Antibody design against a BTB domain-containing protein from Nemorhina

Target sequence: MHQQFILSRSCELTQASFDALNEMRKQNVLCDVTLLVNNMEIPGHKAVLASYSPYFCAMFTESQQDRIILQGVDPHALKLLIEYLYTSTLEINKENVVDLLTAANLLQLTDVRDACCDYLRTQ

Starting antibody Fv, numbered sequentially along each chain: VH: QVQLQESGPGLVQPSQSLSITCTVSGFSIEEYNIHWVRQSPGKGLEWLGVINFFGITFYNAAFISRLSISKDNSKSQVFFKMNSLQTNDTAIYFCVRFPTRGDDTDYWGQGTLVTVSA VL: DVLMTQTPLSLPVSLGDQASISCRSSQTGKIVIDEPYVEWYLQKPGQSPKLLIYKNSNRASGVPDRFSGSGSGTDFTLKISRVEAADLGVYYCFQRIVPAYTFGGGTKLEIK

The predicted pose of the binder on its target:
Amino acid sequence: MHQQFILSRSCELTQASFDALNEMRKQNVLCDVTLLVNNMEIPGHKAVLASYSPYFCAMFTESQQDRIILQGVDPHALKLLIEYLYTSTLEINKENVVDLLTAANLLQLTDVRDACCDYLRTQ
Amino acid sequence: QVQLQESGPGLVQPSQSLSITCTVSGFSIEEYNIHWVRQSPGKGLEWLGVINFFGITFYNAAFISRLSISKDNSKSQVFFKMNSLQTNDTAIYFCVRFPTRGDDTDYWGQGTLVTVSA
Amino acid sequence: DVLMTQTPLSLPVSLGDQASISCRSSQTGKIVIDEPYVEWYLQKPGQSPKLLIYKNSNRASGVPDRFSGSGSGTDFTLKISRVEAADLGVYYCFQRIVPAYTFGGGTKLEIK
Repeated sequence: MHQQFILSRSCELTQASFDALNEMRKQNVLCDVTLLVNNMEIPGHKAVLASYSPYFCAMFTESQQDRIILQGVDPHALKLLIEYLYTSTLEINKENVVDLLTAANLLQLTDVRDACCDYLRTQ
Repeated sequence: QVQLQESGPGLVQPSQSLSITCTVSGFSIEEYNIHWVRQSPGKGLEWLGVINFFGITFYNAAFISRLSISKDNSKSQVFFKMNSLQTNDTAIYFCVRFPTRGDDTDYWGQGTLVTVSA
Repeated sequence: DVLMTQTPLSLPVSLGDQASISCRSSQTGKIVIDEPYVEWYLQKPGQSPKLLIYKNSNRASGVPDRFSGSGSGTDFTLKISRVEAADLGVYYCFQRIVPAYTFGGGTKLEIK
């Protein structure tokens, strides 16, 4: 009777946790960073951004900067990318692919960049 | 008690490589980032690069082609290597823990002088 | 990328004078920090640099209140209200914006 019991969460339960974090992000609850593009402010959680981006990981572990201006990207594309980090879902289409590619390059999101390139290659 | 100490070669000939070891005590390099800074008469303090607690590195763009930083967590050591030294690389080299996570304290090594001379 | 310009390079004073040191920074590129911070460091002769001011205006532990920092955006100032002999050395401003961590050129505070 000395064996460990190991409880492992399902993928669905893990996604439910990120869905809750995404709802907090949309309502600016427990957010500790804001991305600014033109007239849009996109709140977020540094831990989530840093987990996907080595650039943000370095930035947030080295400094206390809470407001980051992104230039030369489309605000809607950026909003989609940030939501993708929480939802694992991103729609790529002919209207947004160039804007998404530009934003993904800026944020060093290689999976999105590769997906955008594949879309352009096949269309 | 937090300490950082650099150990380097002192004298290097032009075109050779520089290797410096930073040995830390009183904290874990798995919890804090370690930076490298040099000081020369012509340029004062110059930031060179960082290795973060996960082992990810970022370098000053002017040095990225010849600089590499690595670490050994079990030995509490950070390694600095710079290739292709020239005389203007003569400087005091520091390893540094800058303030993070609401900490208002910095920790510097004593520095090691590296002279590049034929 | 960050460009830091620190003035003056040399600041001769008499003990008891006020001293003022300026840093100007500019950010280039597509990722820019909206509310950037500077830190101020003092390096006394024969010693390693030591933090004085962080986040523009907060004194580090043990730093006397005759040191004050101010500024925002691109222009930052360190003031010393009454210079003492222990304040002599080289002052550096420093801006931490990944991956362009940048020191100012330094200001030597010295006796006339």

All structures and outcomes here come from a predictive model, and real binding may differ.

The first mutant has histidine in place of heavy-chain Gly102, which grazes the target's Gln64. It also has leucine in place of light-chain Ile31, which packs against target Tyr55, Leu70 and Leu106, and lysine in place of light-chain Ile33, which contacts Met59, Gln65 and Ile68. Predicted affinity falls sharply, so the starting design remains the reference. No reliable pose emerges; a charge pressed against Met59 and Ile68 is one plausible cause.

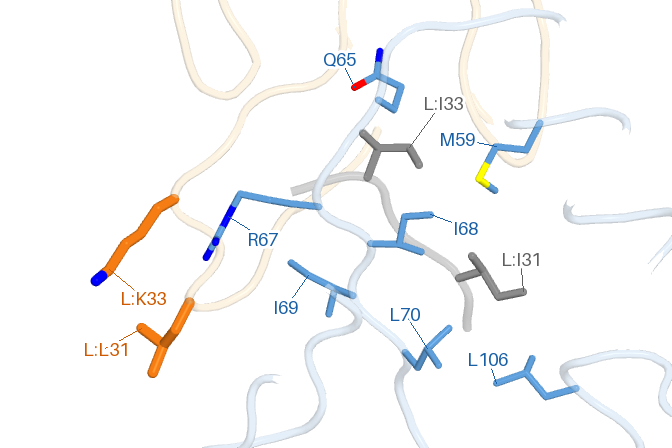
Light-chain Leu31 and Lys33 are overlaid on the reference pose near target Met59, Ile68, Leu70 and Leu106, with old side chains gray, new ones orange and target residues blue. These views use one predicted model apiece and draw its polar contacts as dashes; the text follows the consensus of the predictions, so the two can differ.

The next mutant puts tyrosine in place of heavy-chain Phe54, glutamine in place of heavy-chain Arg101 and asparagine in place of light-chain Tyr101. The old residues contact the target's Cys57, Gln64 (faintly) and Glu62, respectively. Computed binding is essentially unchanged, and the reference stays. Tyr54 keeps the Cys57 contact and Gln101 packs against Gln64, perhaps offsetting the lost packing on Glu62.

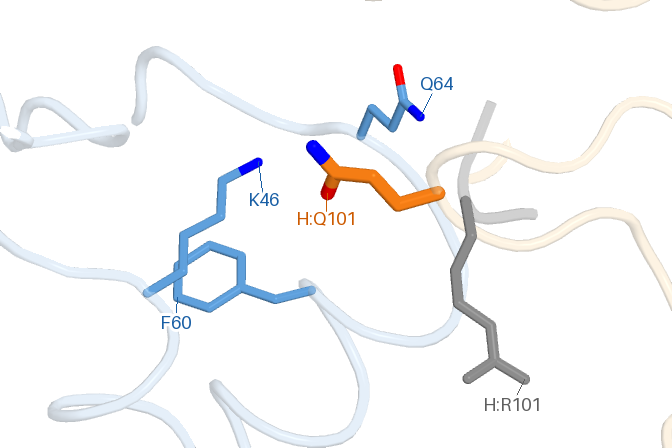
Glutamine in place of heavy-chain Arg101 is shown with target Lys46, Phe60 and Gln64.

Another heavy chain carries leucine in place of Phe58, which rests on target Ala58, serine in place of Thr100, which brushes Thr61 and Glu62, and arginine in place of Gly102, near Gln64. Glutamate also stands in place of light-chain Asp34, which forms a salt bridge and backbone hydrogen bond with target Arg67 and touches Ile69. The set is predicted to destabilize the complex and is dropped. Leu58 and Glu34 preserve the old contacts, while Ser100 and Arg102 find no lasting partner, leaving the decline largely unexplained.

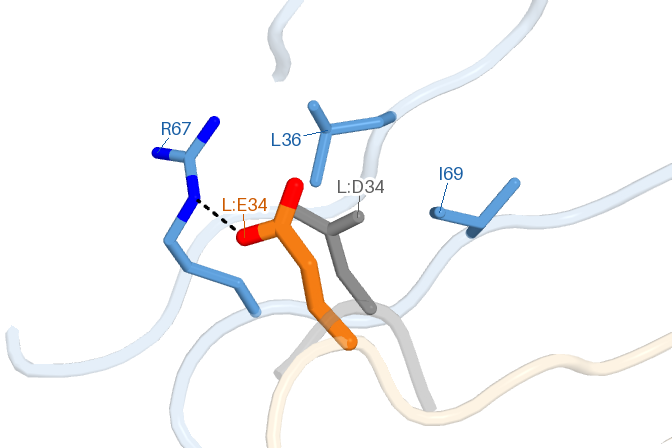
Glutamate in place of light-chain Asp34 is shown with target Leu36, Arg67 and Ile69.

Heavy-chain Leu58 and light-chain Glu34 are tried again with two other light-chain changes: isoleucine in place of Val32, which pairs backbones with target Ile69, and glutamate in place of Tyr37, which packs against Gln64. Computed binding goes down relative to the reference. Ile32 adds contact with Gln71, but Glu37 leaves the target, and light-chain Lys55 loses its hydrogen bond to Gln64. Those losses may matter, as may the changes shared with the previous mutant.

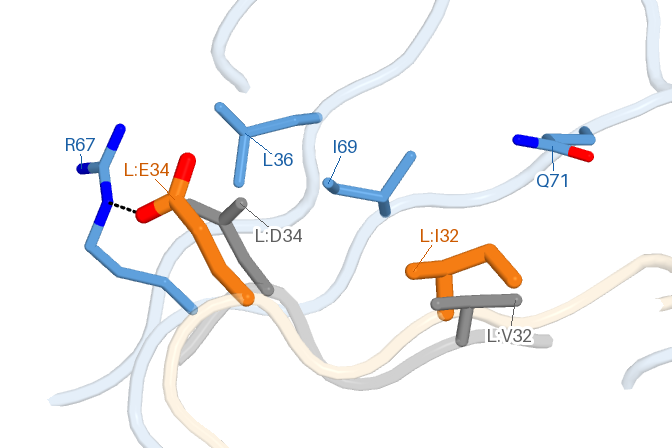
Light-chain Glu34 and Ile32 are shown with target Arg67, Ile69 and Gln71.

Heavy-chain Leu58 next accompanies, in the light chain, proline in place of Val32, tyrosine in place of Asp34 and arginine in place of Tyr101. The old light-chain residues engage target Ile69, Arg67 and Glu62, respectively. Predicted affinity falls steeply, and the model cannot place the antibody reliably. Proline lacks a backbone hydrogen to donate and tyrosine cannot form the salt bridge, so the loop's pairing with the target strand probably suffers.

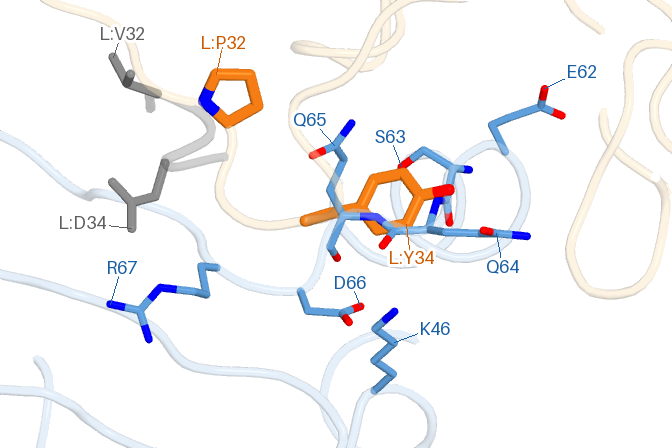
Light-chain Tyr34 and Pro32 are overlaid on the reference pose near target Gln65, Asp66 and Arg67.

The following mutant has threonine in place of heavy-chain Asn52 and asparagine in place of heavy-chain Arg101, which graze target Cys57 and Gln64, respectively. Its light chain has arginine in place of Val32, the partner of Ile69, and proline in place of Val98, which packs against Tyr55, Ala58 and Met59 and hydrogen-bonds to Tyr55 through its backbone. These changes are predicted to stabilize the complex, and this becomes the reference. Arg32 keeps the backbone pairing and adds a hydrogen bond to Gln71. Pro98 loses the Tyr55 bond but still covers Ala58 and Met59, possibly stiffening its loop. Thr52 and Asn101 touch the target only lightly, and no single change can be credited.

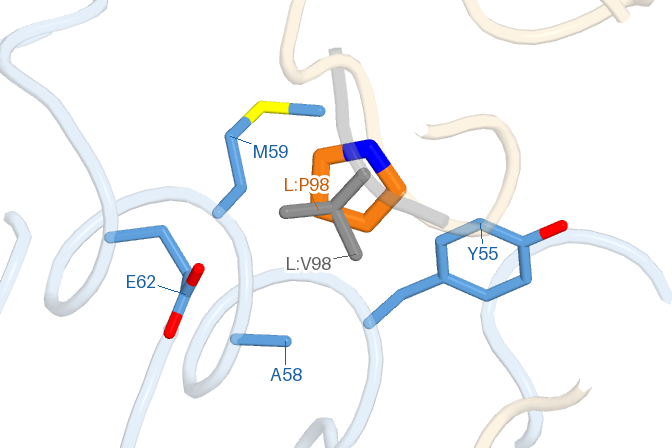
Proline in place of light-chain Val98 is shown with target Tyr55, Ala58, Met59 and Glu62.

On this reference, arginine goes in place of heavy-chain His35, which hydrogen-bonds to target Glu62. The light chain takes tyrosine in place of Lys30, backbone-paired with Gln71, and valine in place of Ile33, which contacts Met59 and Gln65. Computed binding goes down a long way, and the changes are discarded. Tyr30 gains packing on Gln71, Gly72 and Leu106, while Val33 loses Met59. Arg35 forms a salt bridge with Glu62 as light-chain Arg96 loses its own, suggesting that the two arginines compete.

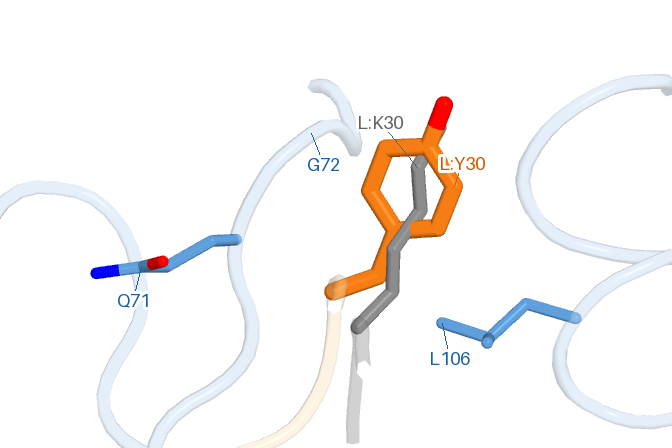
Tyrosine in place of light-chain Lys30 is shown with target Gln71, Gly72 and Leu106.

Next come serine in place of heavy-chain Asn33, which hydrogen-bonds to target Thr61 and Glu62, and aspartate in place of heavy-chain Asn101, which skims Phe60 and Ser63. The light chain has phenylalanine in place of Arg32, bonded to Ile69 and Gln71, and serine in place of Arg96, the salt-bridge partner of Glu62. Predicted affinity falls far below the reference. Asp101 packs against Gln64 and Phe32 keeps the backbone pairing, but the salt bridge and the hydrogen bonds to Thr61 and Gln71 disappear. Stripping partners from around Glu62 is the likeliest cost.

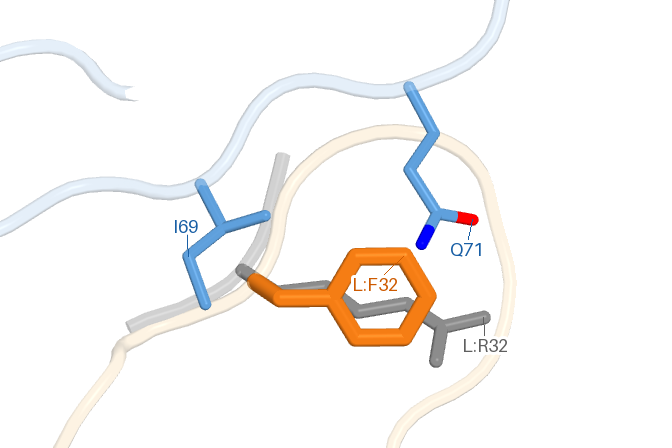
Phenylalanine in place of light-chain Arg32 is shown with target Ile69 and Gln71.

A further mutant has tyrosine in place of heavy-chain Phe53, which covers target Cys57 and Thr61, and glycine in place of heavy-chain Phe58, which covers Tyr55 and Ala58. Histidine stands in place of light-chain Asp34, the partner of Arg67. Computed binding holds about level, and the reference is kept. Tyr53 retains Cys57, and His34 retains the backbone bond to Arg67 without the salt bridge. Gly58 makes little contact, but heavy-chain Trp47 now reaches Tyr55, which may compensate.

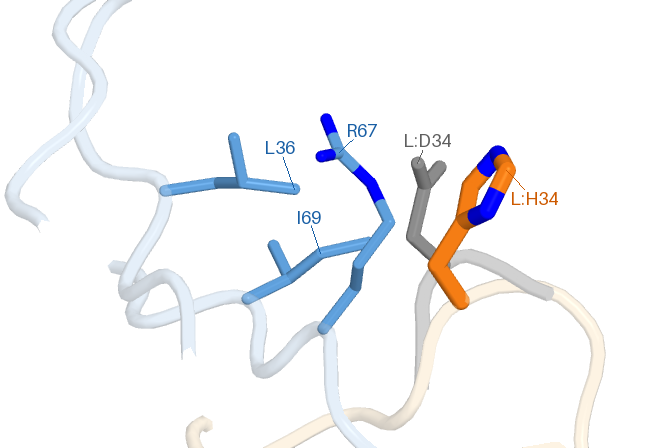
Histidine in place of light-chain Asp34 is shown with target Leu36, Arg67 and Ile69.

The heavy chain then receives glycine in place of Ile56, which packs against target Pro54, and proline in place of Asp104, which has no lasting target contact. Valine returns in place of light-chain Ile33, beside Met59 and Gln65. Predicted affinity rises, and all three changes pass into the new reference. Val33 keeps both contacts this time. Gly56 and Pro104 contribute little directly, but heavy-chain Thr52 settles onto Pro54 and Cys57, and heavy-chain Asn101 gains a backbone hydrogen bond with Thr61. The benefit may come from reshaped loops.

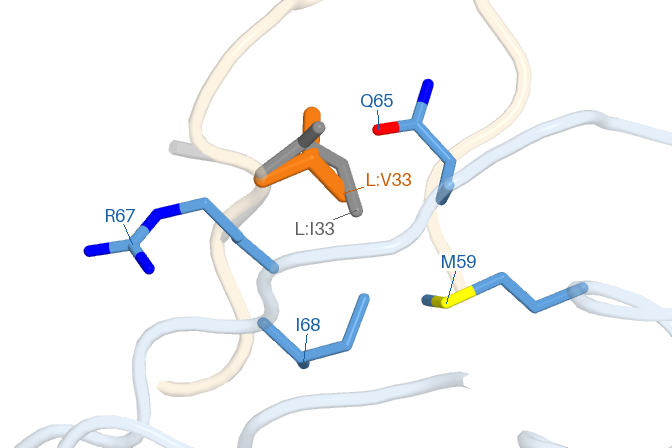
Valine in place of light-chain Ile33 is shown with target Met59, Gln65 and Ile68.

Serine in place of heavy-chain Thr100, which brushes target Thr61 and Glu62, is now combined with asparagine in place of light-chain Asp34, still paired with Arg67, and arginine in place of light-chain Tyr101, now hydrogen-bonded to Glu62. The mutant is predicted to destabilize the complex and is set aside. Ser100 stays marginal and Arg101 forms a salt bridge with Glu62, but Asn34 loses both its salt bridge and its backbone bond. Since histidine kept that bond in a neutral mutant, the backbone pairing may matter more than the charge.

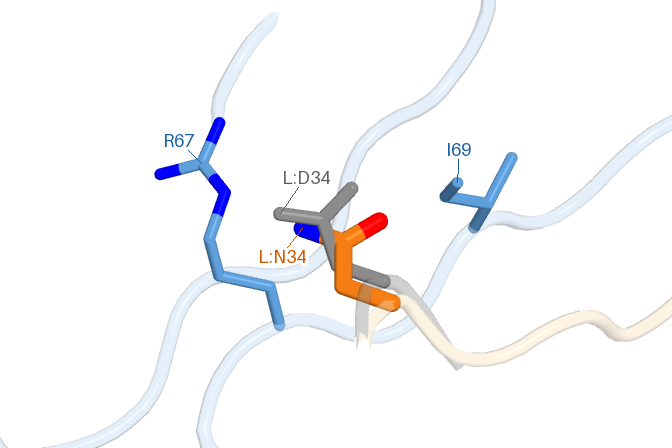
Asparagine in place of light-chain Asp34 is shown with target Arg67 and Ile69.

Another mutant puts leucine in place of heavy-chain Phe53 and aspartate in place of heavy-chain Phe54, whose rings together cover target Ser51, Cys57 and Thr61. It adds asparagine in place of heavy-chain Pro99, which grazes Glu62, and phenylalanine in place of light-chain Val33, beside Met59 and Gln65. Computed binding goes down sharply from the reference. Phe33 reaches Ile68, but Cys57 loses most of its cover from positions 53 and 54, and heavy-chain Asn101 loses its bonds to Phe60 and Thr61. Removing the rings and the loop's proline could both contribute.

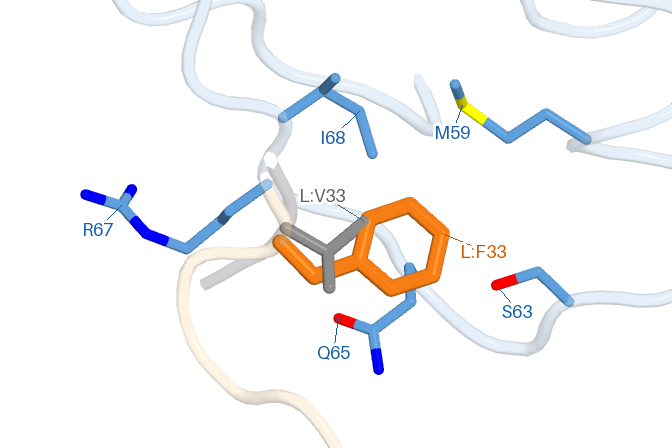
Phenylalanine in place of light-chain Val33 is shown with target Met59, Gln65 and Ile68.

Aspartate in place of heavy-chain Asn33, the partner of target Thr61 and Glu62, comes with tyrosine in place of heavy-chain Phe54, on Ser51 and Cys57, and threonine in place of light-chain Pro99, on Tyr55. Predicted affinity falls heavily, with no trustworthy pose, and the reference stands. Tyr54 appeared earlier in a neutral mutant, so repulsion between Asp33 and Glu62, or loss of the proline, is more suspect.

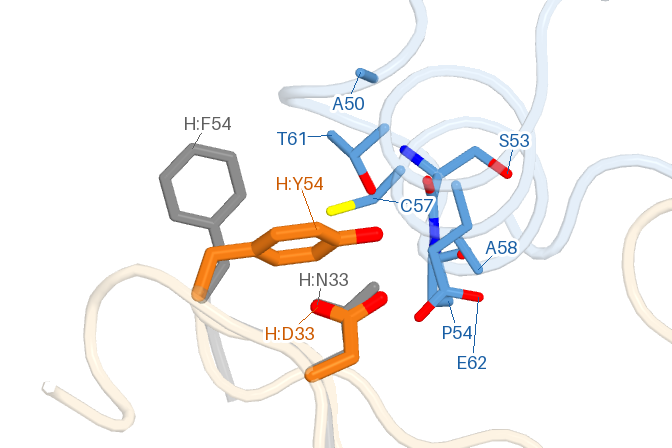
Heavy-chain Asp33 and Tyr54 are overlaid on the reference pose near target Cys57, Thr61 and Glu62.

The light chain next takes valine in place of Ile31, which packs against target Tyr55, Leu70 and Leu106, methionine in place of Glu35, whose backbone bonds to Gln65, and alanine in place of Tyr101, which bonds to Glu62. Computed binding goes down, and the mutant is not kept. Val31 and Met35 preserve their contacts, but Ala101 cannot reach Glu62, and heavy-chain Asn101 again loses its bonds to Phe60 and Thr61. A loosened polar network probably contributes.

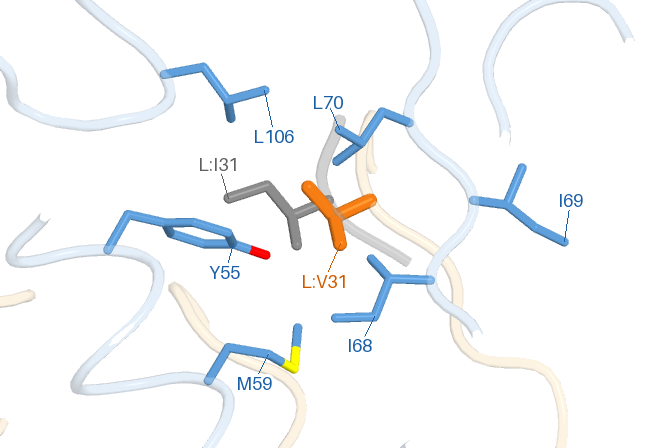
Valine in place of light-chain Ile31 is shown with target Tyr55, Leu70 and Leu106.

The best design carries heavy-chain Thr52, Gly56, Asn101 and Pro104 with light-chain Arg32, Val33 and Pro98. It has a confidently modelled interface and is predicted to bind far better than the start.

Final sequence: VH: QVQLQESGPGLVQPSQSLSITCTVSGFSIEEYNIHWVRQSPGKGLEWLGVITFFGGTFYNAAFISRLSISKDNSKSQVFFKMNSLQTNDTAIYFCVRFPTNGDPTDYWGQGTLVTVSA VL: DVLMTQTPLSLPVSLGDQASISCRSSQTGKIRVDEPYVEWYLQKPGQSPKLLIYKNSNRASGVPDRFSGSGSGTDFTLKISRVEAADLGVYYCFQRIPPAYTFGGGTKLEIK

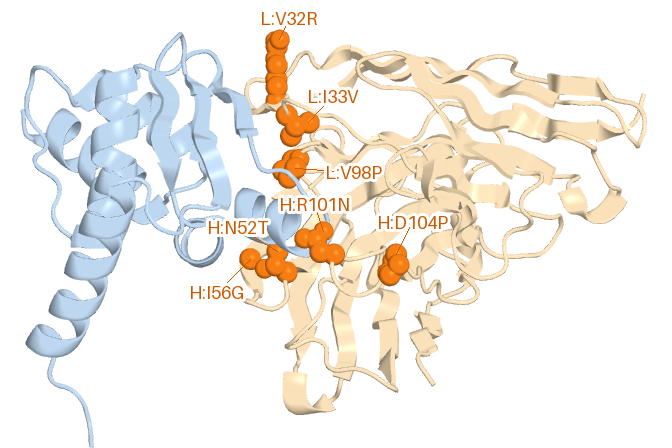
The final complex shows the target in pale blue, the antibody in pale orange and the changed side chains as orange spheres.

The predictions favor surrounding the target's Glu62 with hydrogen-bond donors and a positive charge: heavy-chain Asn33 and His35 and light-chain Arg96 and Tyr101, with heavy-chain Asn101 bonding to the neighboring backbone. They favor light-chain positions 30, 32 and 34 pairing backbones with target Gln71, Ile69 and Arg67, and aliphatic side chains at light-chain 31 and 33 against Leu70, Leu106 and Met59. The target helix bearing Tyr55 and Cys57 suits aromatic rings at heavy-chain 53 and 54 and prolines at light-chain 98 and 99. Because every mutant combines changes, the cautions are inferences: avoid an acid or a second arginine beside Glu62, charges on the hydrophobic patches, and anything that breaks the backbone pairing.